Student: The target is a CheW-like domain-containing protein from Bacillaceae.

Target sequence: MKTNENHQNTVTLPEEMMLVEFYLGKELFGIPVKNVNEIIMPTQVTPVPRSKPYIEGITDIRGEVLPVIDLAMFLSIPVQENSEQDRFIVTEISEQRAIFHVSGVEQILSVTKIEKPNDLSNRNQFVSGVIRNQEQIILLLDFEKMFSEIIALNEPEM

Starting minibinder: RPYVVISMYAPNGERVLVLIFTETGSEVEVPVDETVEFTLADGRTYRARAELDERGNAYLTELERLPQ

Computed backbone of the complex, before any changes:
């Protein structure tokens, strides 16, 4: 009898992967720790004219100017008003740096098993896997794909 | 980069910095305005210092690997 690992539903990783668990609204998501430089309290953001709605603007982090992305808006996830639990996740993805504004950070989690997304669950192309932690479901995002699309949609016309 | 920095509040309400080394998952708490030395489970020893930036977030001003 084949194990779940031989079915298309579960991938067992060769080593534990560390994730930052974060909220968008009431839903839990994960980003690999290797892509996270720091997690900070939100700071003032300077809007950028004519940017996409999910680009909140830019902010200066100790001399480095970074874009701030409203991740819930980019993913079309409804969130209530901003709260004291909101965080900025400062990331580096493919040597590019950006800040994702999230609804809060839950914990750092080590995982070895990732389930494939359910075909019937939703059409979010950026969800690459599902992680079960006790009674909670955590959606793993493909930040490489996501950031590549954000860059392509916001490239200046040359 | 071999680590992640988290600027957060400790239970006592003070700002602290947490270092997470990405290769091993080791977590180290660095109080703001203090210099600490610590040794990871694999024997590596470091000296670190955290300070607040002008926006009130904690960041590293020093992280140095020490001789064993």
């Amino acid at each position: 009898m084949k194990t779940n690992e031989n079915h298309q539903n579960t991938v067992t990783l060769p080593e534990e992967m560390m994730l930052v668990e974060f909220y968008l609204g009431k839903e839990l998501f994960g980003i690999p720790v290797k892509n996270v430089n720091e997690i900070i309290m939100p700071t003032q953001v300077t809007p950028v004219p004519r940017s996409k709605p999910y680009i909140e603007g830019i902010t200066d982090i100790r001399g480095e100017v970074l874009p701030v992305i409203d991740l819930a808006m980019f993913l079309s996830i409804p969130v209530q008003e901003n709260s004291e639990q909101d965080r900025f996740i400062v990331t580096e993805i493919s040597e590019q740096r950006a800040i994702f504004h999230v609804s809060g950070v839950e914990q750092i989690l080590s995982v070895t098993k990732i389930e494939k997304p359910n075909d019937l669950s939703n059409r979010n192309q950026f969800v690459s896997g599902v992680i079960r932690n006790q009674e909670q479901i955590i959606l793993l995002l493909d930040f490489e794909k996501m950031f590549s699309e954000i860059i392509a949609l916001n490239e200046p016309e040359m | 980069r071999p680590y992640v920095v988290i600027s957060m509040y400790a239970p006592n309400g003070e700002r602290v910095l947490v270092l997470i080394f990405t290769e091993t998952g080791s977590e180290v708490e660095v109080p703001v305005d203090e210099t600490v030395e610590f040794t990871l489970a694999d024997g590596r020893t470091y000296r670190a210092r955290a300070e607040l930036d002008e926006r009130g977030n904690a960041y590293l001003t020093e992280l140095e690997r020490l001789p064993q």

Tutor: Every structure and binding outcome here is predicted by a computer model, and none is measured.

Student: What happens when the binder takes p.Arg1Gln and p.Tyr59Glu together?

Tutor: The mutant is predicted to bind worse, so the starting design remains the incumbent, the one to beat. There, binder Arg1 only grazes target Asn37, while Tyr59, on the binder's sixth strand, rests against target Arg62. The mutant cannot be placed reliably on the target. Losing the aromatic ring is a plausible cause, but this pair cannot separate the two swaps.

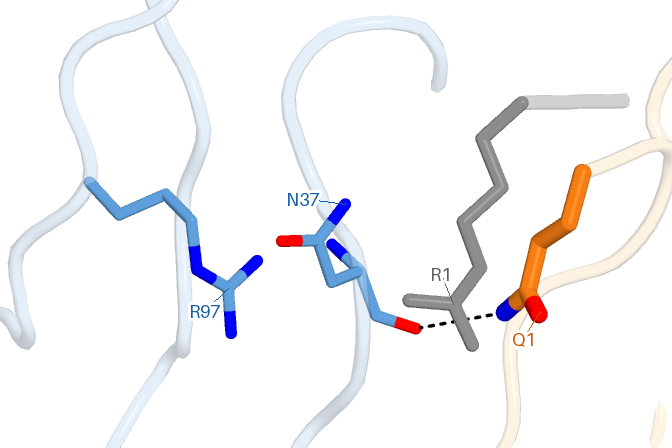
The p.Arg1Gln swap, with the old side chain in gray, the new one in orange, and target Asn37 and Arg97 in blue. These views use one predicted model apiece and draw its polar contacts as dashes; only those that persist from model to model count as bonds in the text.

Student: How about p.Arg15Pro, in a binder loop?

Tutor: The modelled interface improves, and this becomes the incumbent. Arg15 only brushes target Met41, and the proline has no steady partner, but binder Asn57 now settles against Met41. Proline restricts the backbone, so it may help indirectly by steadying the loop.

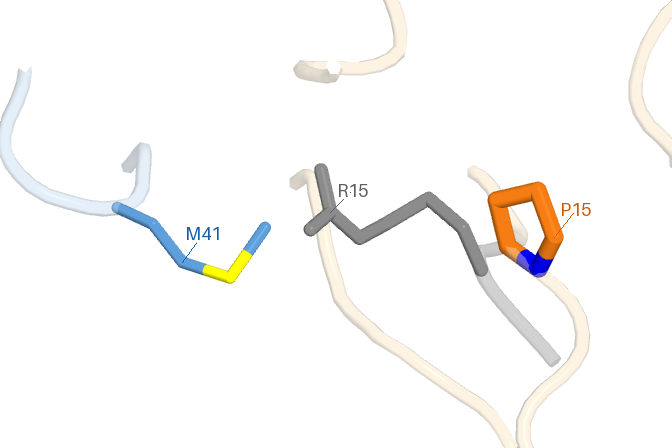
The p.Arg15Pro swap beside target Met41.

Student: And p.Arg1Ser with p.Tyr3Val?

Tutor: The pair is predicted to be harmless but no help, so neither swap is kept. The incumbent's Arg1 lies against target Asn37, whereas serine just skims target Lys34 and Val36. On the binder's first strand, Tyr3 grazes target Val36 and Asn37, and valine grazes only Asn37. Apparently neither large side chain contributes much.

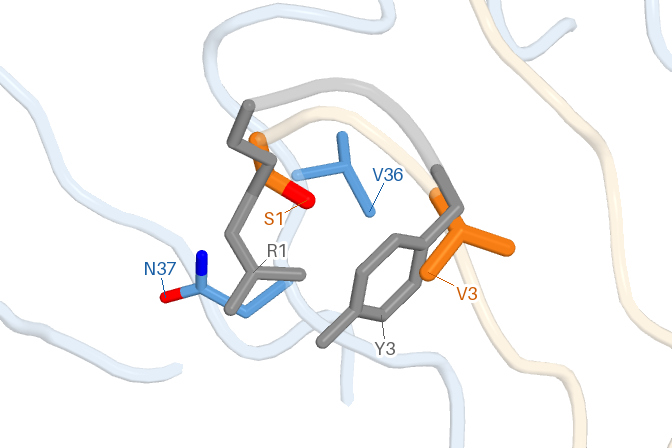
The p.Arg1Ser and p.Tyr3Val swaps, with target Val36 and Asn37.

Student: What do p.Asp53His and p.Arg55Ile do?

Tutor: This mutant is far less likely to bind, by the model, and is dropped. Asp53, on the binder's fifth strand, forms a salt bridge with target Arg62, and Arg55, in the following loop, leans on target Thr43. With both replaced, no dependable binding pose emerges. Histidine lacks the negative charge that complements Arg62, which could explain the loss, though the isoleucine may share the blame.

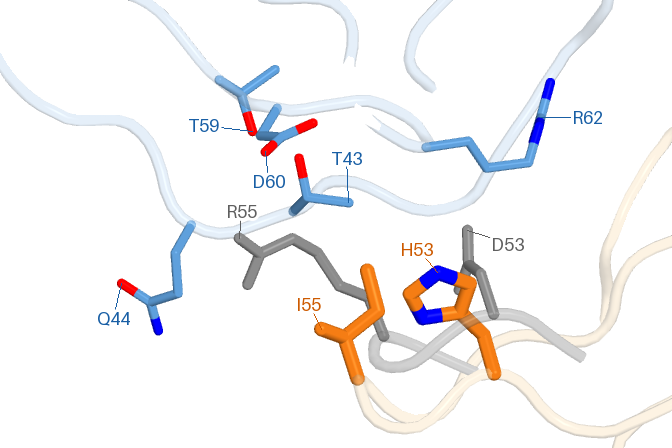
The p.Asp53His and p.Arg55Ile swaps near target Thr43, Asp60 and Arg62.

Student: What if the binder gets a different aromatic ring, with p.Tyr59Trp?

Tutor: It is expected to be a weaker binder, so tyrosine stays. Both rings sit against target Arg62, so the contacts do not explain the difference. Aromatic faces generally pair well with arginine's flat, charged end, but perhaps the bulkier indole fits this spot less comfortably.

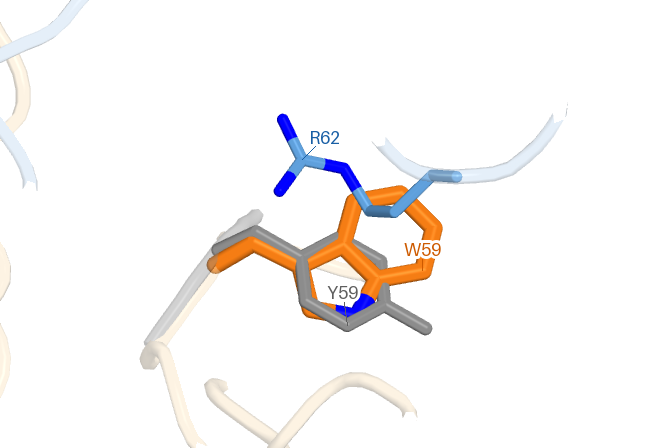
The p.Tyr59Trp swap next to target Arg62.

Student: How does p.Arg1Lys fare?

Tutor: It is predicted to bind better, and Lys1 joins Pro15 in the incumbent. Where arginine rests against target Asn37, lysine hydrogen-bonds to that residue's backbone. Meanwhile, binder Val4 loses contact with target Val36, and binder Val5 loses a backbone hydrogen bond to Asn37. Since the charge is unchanged, the gain may come from how lysine presents its amino group.

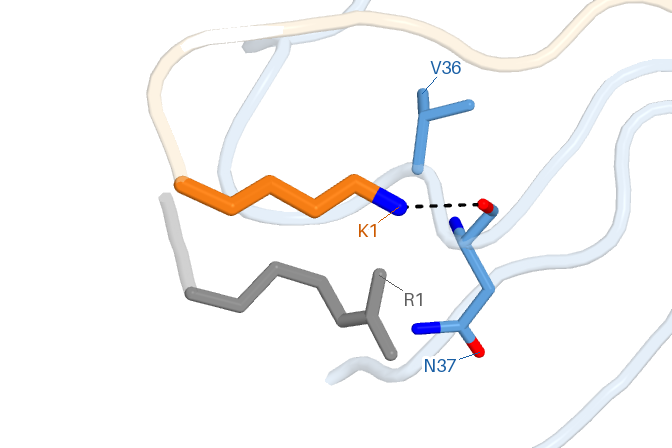
The p.Arg1Lys swap, with target Val36 and Asn37.

Student: What comes of p.Tyr59Asp?

Tutor: The modelled interface deteriorates sharply, and the incumbent stands. The binder gives up the ring that lies against target Arg62, and the model finds no convincing placement for it. An acid might seem a natural partner for arginine, but this suggests that position 59 needs tyrosine's broad surface more than an opposite charge. The earlier mutant containing glutamate fits that reading.

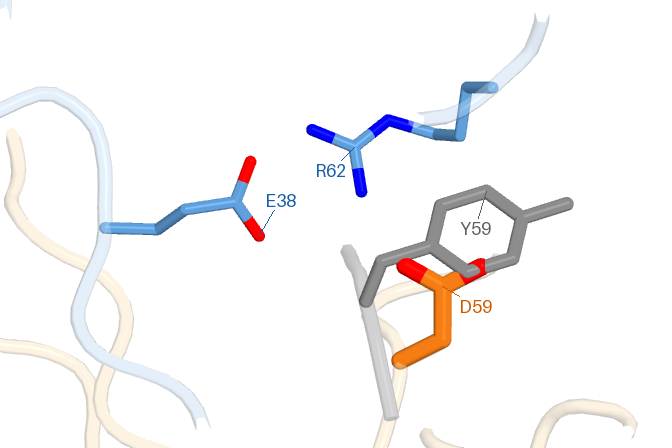
The p.Tyr59Asp swap, with target Glu38 and Arg62.

Student: And p.Lys1Gln combined with p.Asn57Phe?

Tutor: That combination is predicted to be very harmful and is discarded. In the incumbent, Lys1 bonds to the backbone of target Asn37. Asn57, on the binder's sixth strand, nestles against target Ile40 and Met41 and hydrogen-bonds to the Met41 backbone. The mutant has no trustworthy pose. Phenylalanine is larger and its side chain cannot make that bond, so it is a suspect, but two things change at once.

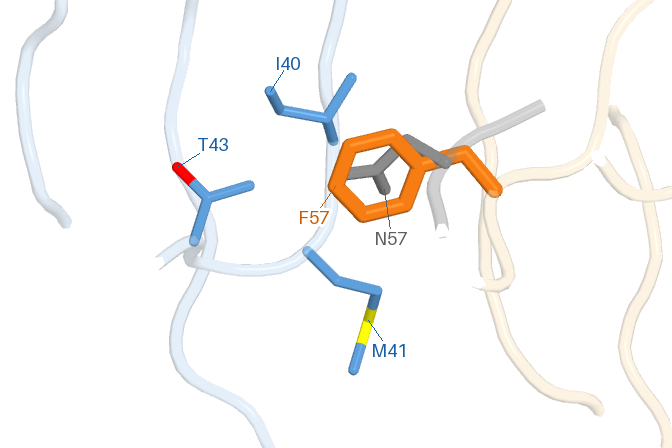
The p.Asn57Phe swap among target Ile40, Met41 and Thr43.

Student: What about p.Ser7Tyr, on the binder's first strand?

Tutor: The mutant is expected to be a much weaker binder, so serine is retained. Ser7 pairs backbone to backbone with target Ile39, as neighboring strands do in a sheet, and touches target Ile40. With tyrosine, the model cannot settle on a complex. A large ring probably lacks room there and keeps the strands apart.

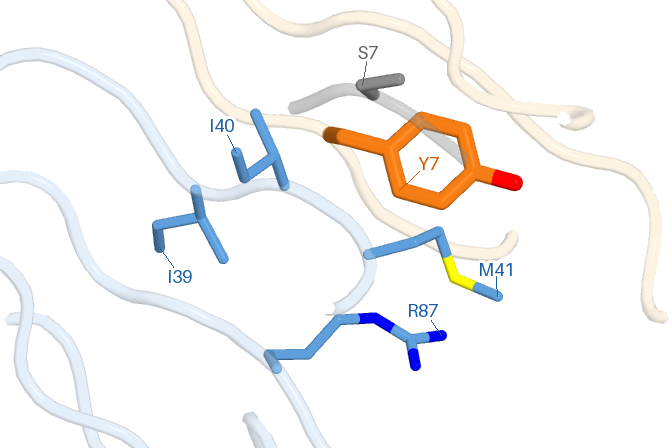
The p.Ser7Tyr swap, with target Ile39, Ile40, Met41 and Arg87.

Student: Suppose the binder takes p.Ser7Trp and p.Tyr9Pro.

Tutor: It is predicted to bind far worse, and the incumbent is unchanged. Before the swaps, Ser7 pairs with the target strand and Tyr9, in the loop beyond, lies against target Met41. Afterward, the placement is too uncertain to read contacts from. Crowding at position 7 would match the previous mutant, though this pair alone cannot tell us what the proline does.

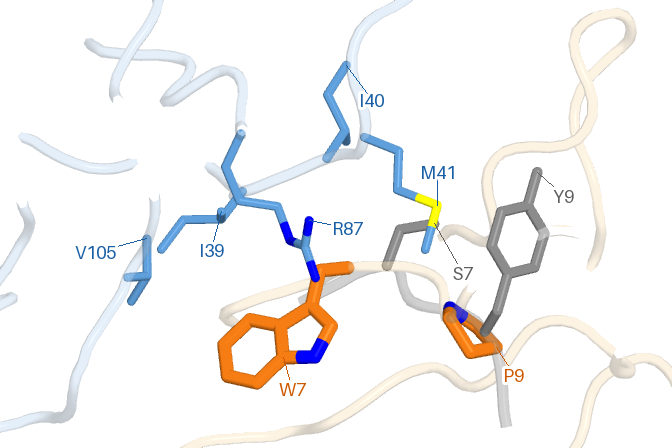
The p.Ser7Trp and p.Tyr9Pro swaps near target Ile39, Ile40 and Met41.

Student: How do p.Thr22Phe and p.Arg55Leu turn out?

Tutor: The modelled interface deteriorates greatly, and both are left behind. Thr22, in a binder loop, touches target Met18, and phenylalanine extends that contact to target Val33 and Ile108. Binder Leu55 still meets target Thr43 but lacks arginine's hydrogen bond to the backbone of target Asp60. The missing bond or the added bulk could be responsible. Either way, extra hydrophobic contact does not guarantee a better prediction.

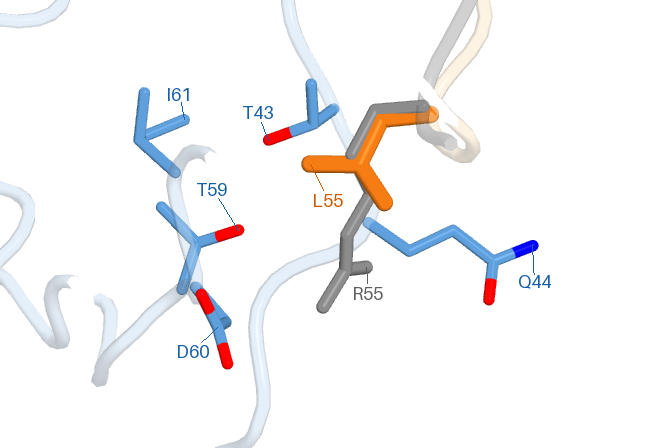
The p.Arg55Leu swap near target Thr43, Thr59 and Asp60.

Student: What does p.Tyr9Pro do by itself?

Tutor: It is predicted to be helpful and enters the incumbent. Proline keeps tyrosine's contact with target Met41, and binder Pro15 now reaches that methionine too. Binder Lys1 also gains a hydrogen bond to the backbone of target Val36. The compact, nonpolar proline rings may shape the loop to suit methionine. This also points to tryptophan as the problem in the earlier pairing with p.Ser7Trp.

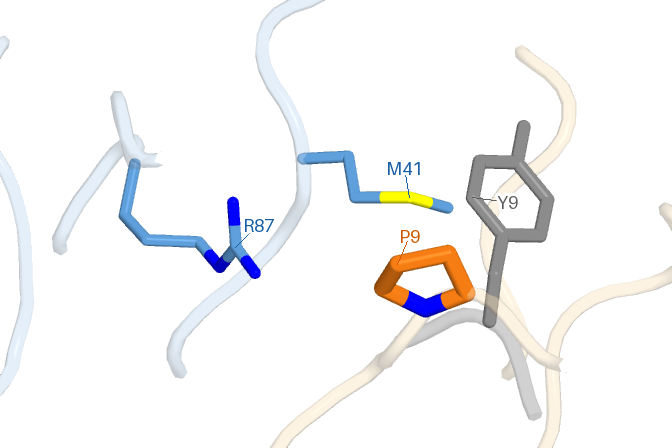
The p.Tyr9Pro swap, with target Met41 and Arg87.

Student: And p.Lys1Val?

Tutor: Predicted binding is about the same, so lysine stays. Its hydrogen bonds to the backbone of target Val36 and Asn37 disappear, and valine finds no lasting contact. Those bonds seem dispensable here, perhaps because a chain end is mobile and water competes for them. That cautions against crediting lysine's earlier gain to hydrogen bonding alone.

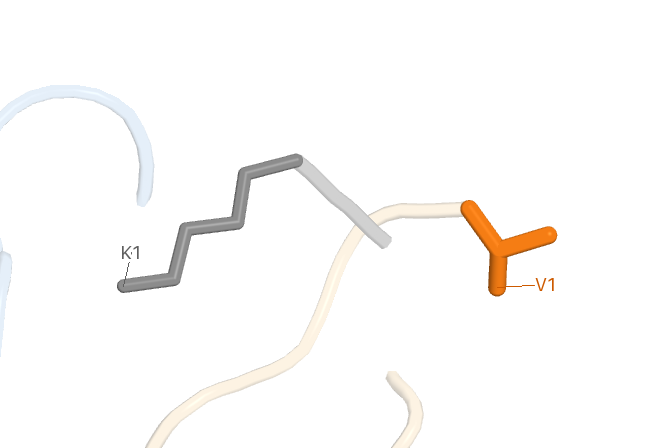
The p.Lys1Val swap, with the old binder laid onto the new pose and no target residue near enough to draw.

Student: Where does p.Asn57Trp lead?

Tutor: By the model, this mutant is far less likely to bind, and asparagine remains. Binder Asn57 fits against target Ile40 and Met41 while bonding to the Met41 backbone, but with tryptophan no credible complex forms. The indole is probably too large for that space and poorly placed to make the same bond. The earlier mutant with phenylalanine here agrees, and this time no second swap clouds the result.

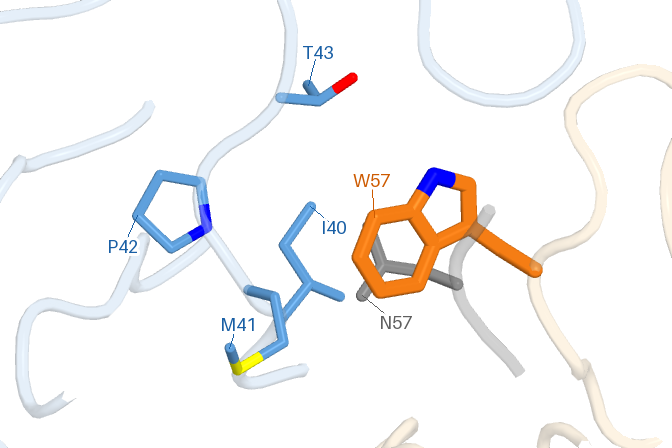
The p.Asn57Trp swap, with target Ile40, Met41, Pro42 and Thr43.

Student: What is the effect of p.Val5Ala?

Tutor: The modelled interface holds roughly level, and the incumbent keeps valine. Alanine gives up the contact with target Glu38 but preserves the backbone hydrogen bond to target Ile39. At this position on the binder's first strand, the backbone appears to matter more than the side chain.

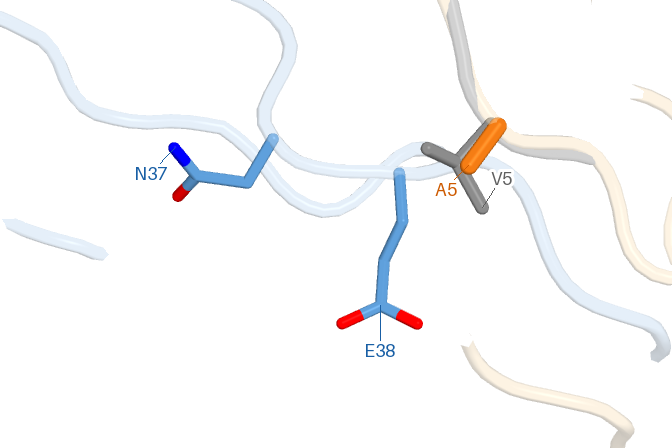
The p.Val5Ala swap, with target Asn37 and Glu38.

Student: What about p.Ser7Arg together with p.Tyr59Arg?

Tutor: The pair is predicted to be severely harmful, and neither swap is carried forward. The incumbent's Ser7 lies along target Ile39 and Ile40, and its Tyr59 meets target Arg62, whereas the mutant's position on the target is unresolved. A long side chain at position 7 may obstruct strand pairing, and a positive charge at position 59 may repel Arg62. Either could account for the result.

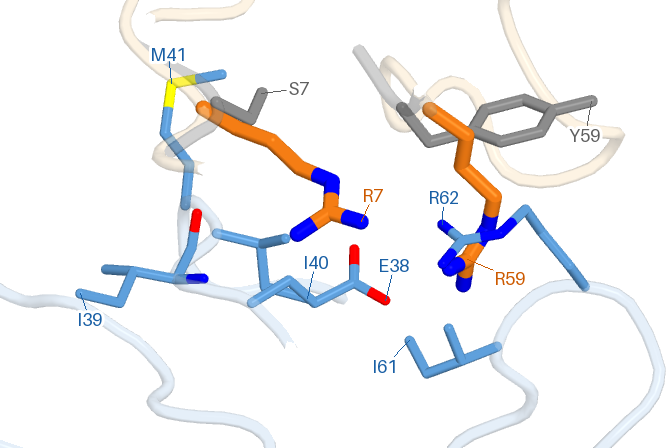
The p.Ser7Arg and p.Tyr59Arg swaps, with the mutant laid onto the earlier design's pose near target Ile39, Ile40 and Arg62.

Student: How does the binder do with p.Tyr59Leu?

Tutor: A much weaker binder is expected, so the incumbent holds. Tyrosine rests on target Arg62, but the leucine mutant yields no pose firm enough to interpret. Leucine is hydrophobic, yet branched rather than flat and aromatic. Taken with the other swaps here, this suggests that the site prefers a ring of tyrosine's size and shape, and that a greasy side chain is not enough.

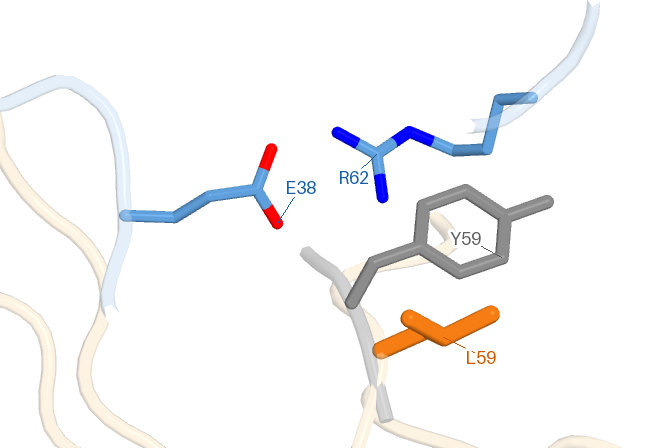
The p.Tyr59Leu swap, with target Glu38 and Arg62.

Student: And p.Val5Ala with p.Arg55Asn?

Tutor: This mutant is more likely to bind, by the model, and both swaps enter the incumbent. Binder Ala5 again loses contact with target Glu38 and keeps the backbone bond to target Ile39. Binder Asn55, like arginine, touches target Thr43 and hydrogen-bonds to the backbone of target Asp60. Because alanine alone makes little difference, the gain probably comes from asparagine or from the combination. The contacts do not show why, though a shorter side chain may give up less freedom in making the same bond.

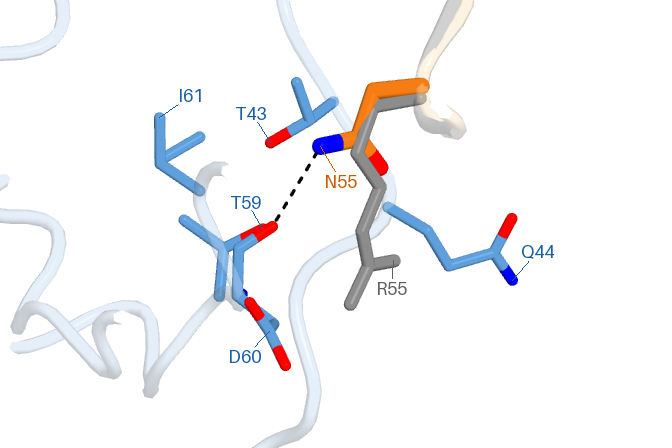
The p.Arg55Asn swap near target Thr43, Thr59 and Asp60.

Student: Which design is best overall?

Tutor: It is this last incumbent, which carries p.Arg1Lys, p.Val5Ala, p.Tyr9Pro, p.Arg15Pro and p.Arg55Asn. It is predicted to bind far better than the starting design, and the model is confident of its interface.

Final sequence: KPYVAISMPAPNGEPVLVLIFTETGSEVEVPVDETVEFTLADGRTYRARAELDENGNAYLTELERLPQ

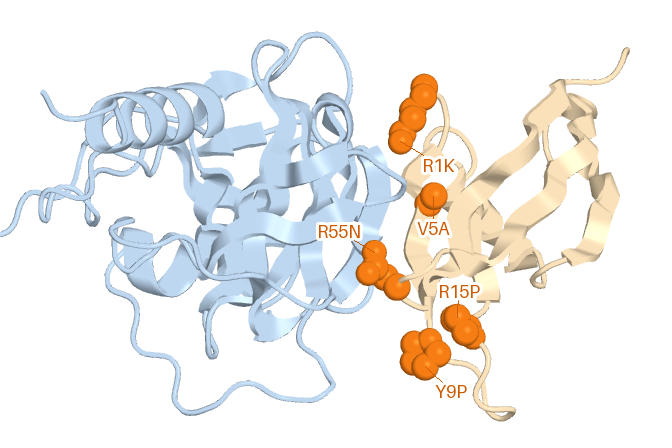
The whole final complex, with the target in pale blue, the binder in pale orange, and the side chains that differ from the start as orange spheres.

Student: So what does this target want from a binder?

Tutor: The predictions favor a binder strand that pairs with target Ile39 through the backbone of positions 5 and 7. Alanine or valine serves at 5, while 7 does best as a small serine. Nearby, binder Val4, Ile6 and Ile20 cover a nonpolar patch of target Val33, Ile39 and Ile108, though no swap tests them.

Around target Met41, the model prefers prolines at binder positions 9 and 15 and a compact, hydrogen-bonding asparagine at 57. For target Arg62, it favors the binder's Asp53 salt bridge together with the Tyr59 ring. Binder position 55 seems to want a polar side chain that can bond to the backbone of target Asp60, as asparagine does. Lysine beats arginine at position 1, but valine does about as well as lysine.

The predictions argue against bulky side chains at binder positions 7 and 57, and against trading Tyr59 for a charged, aliphatic or larger aromatic residue. Removing the acid at 53, making 55 hydrophobic and enlarging 22 also look risky, although that evidence comes only from paired swaps.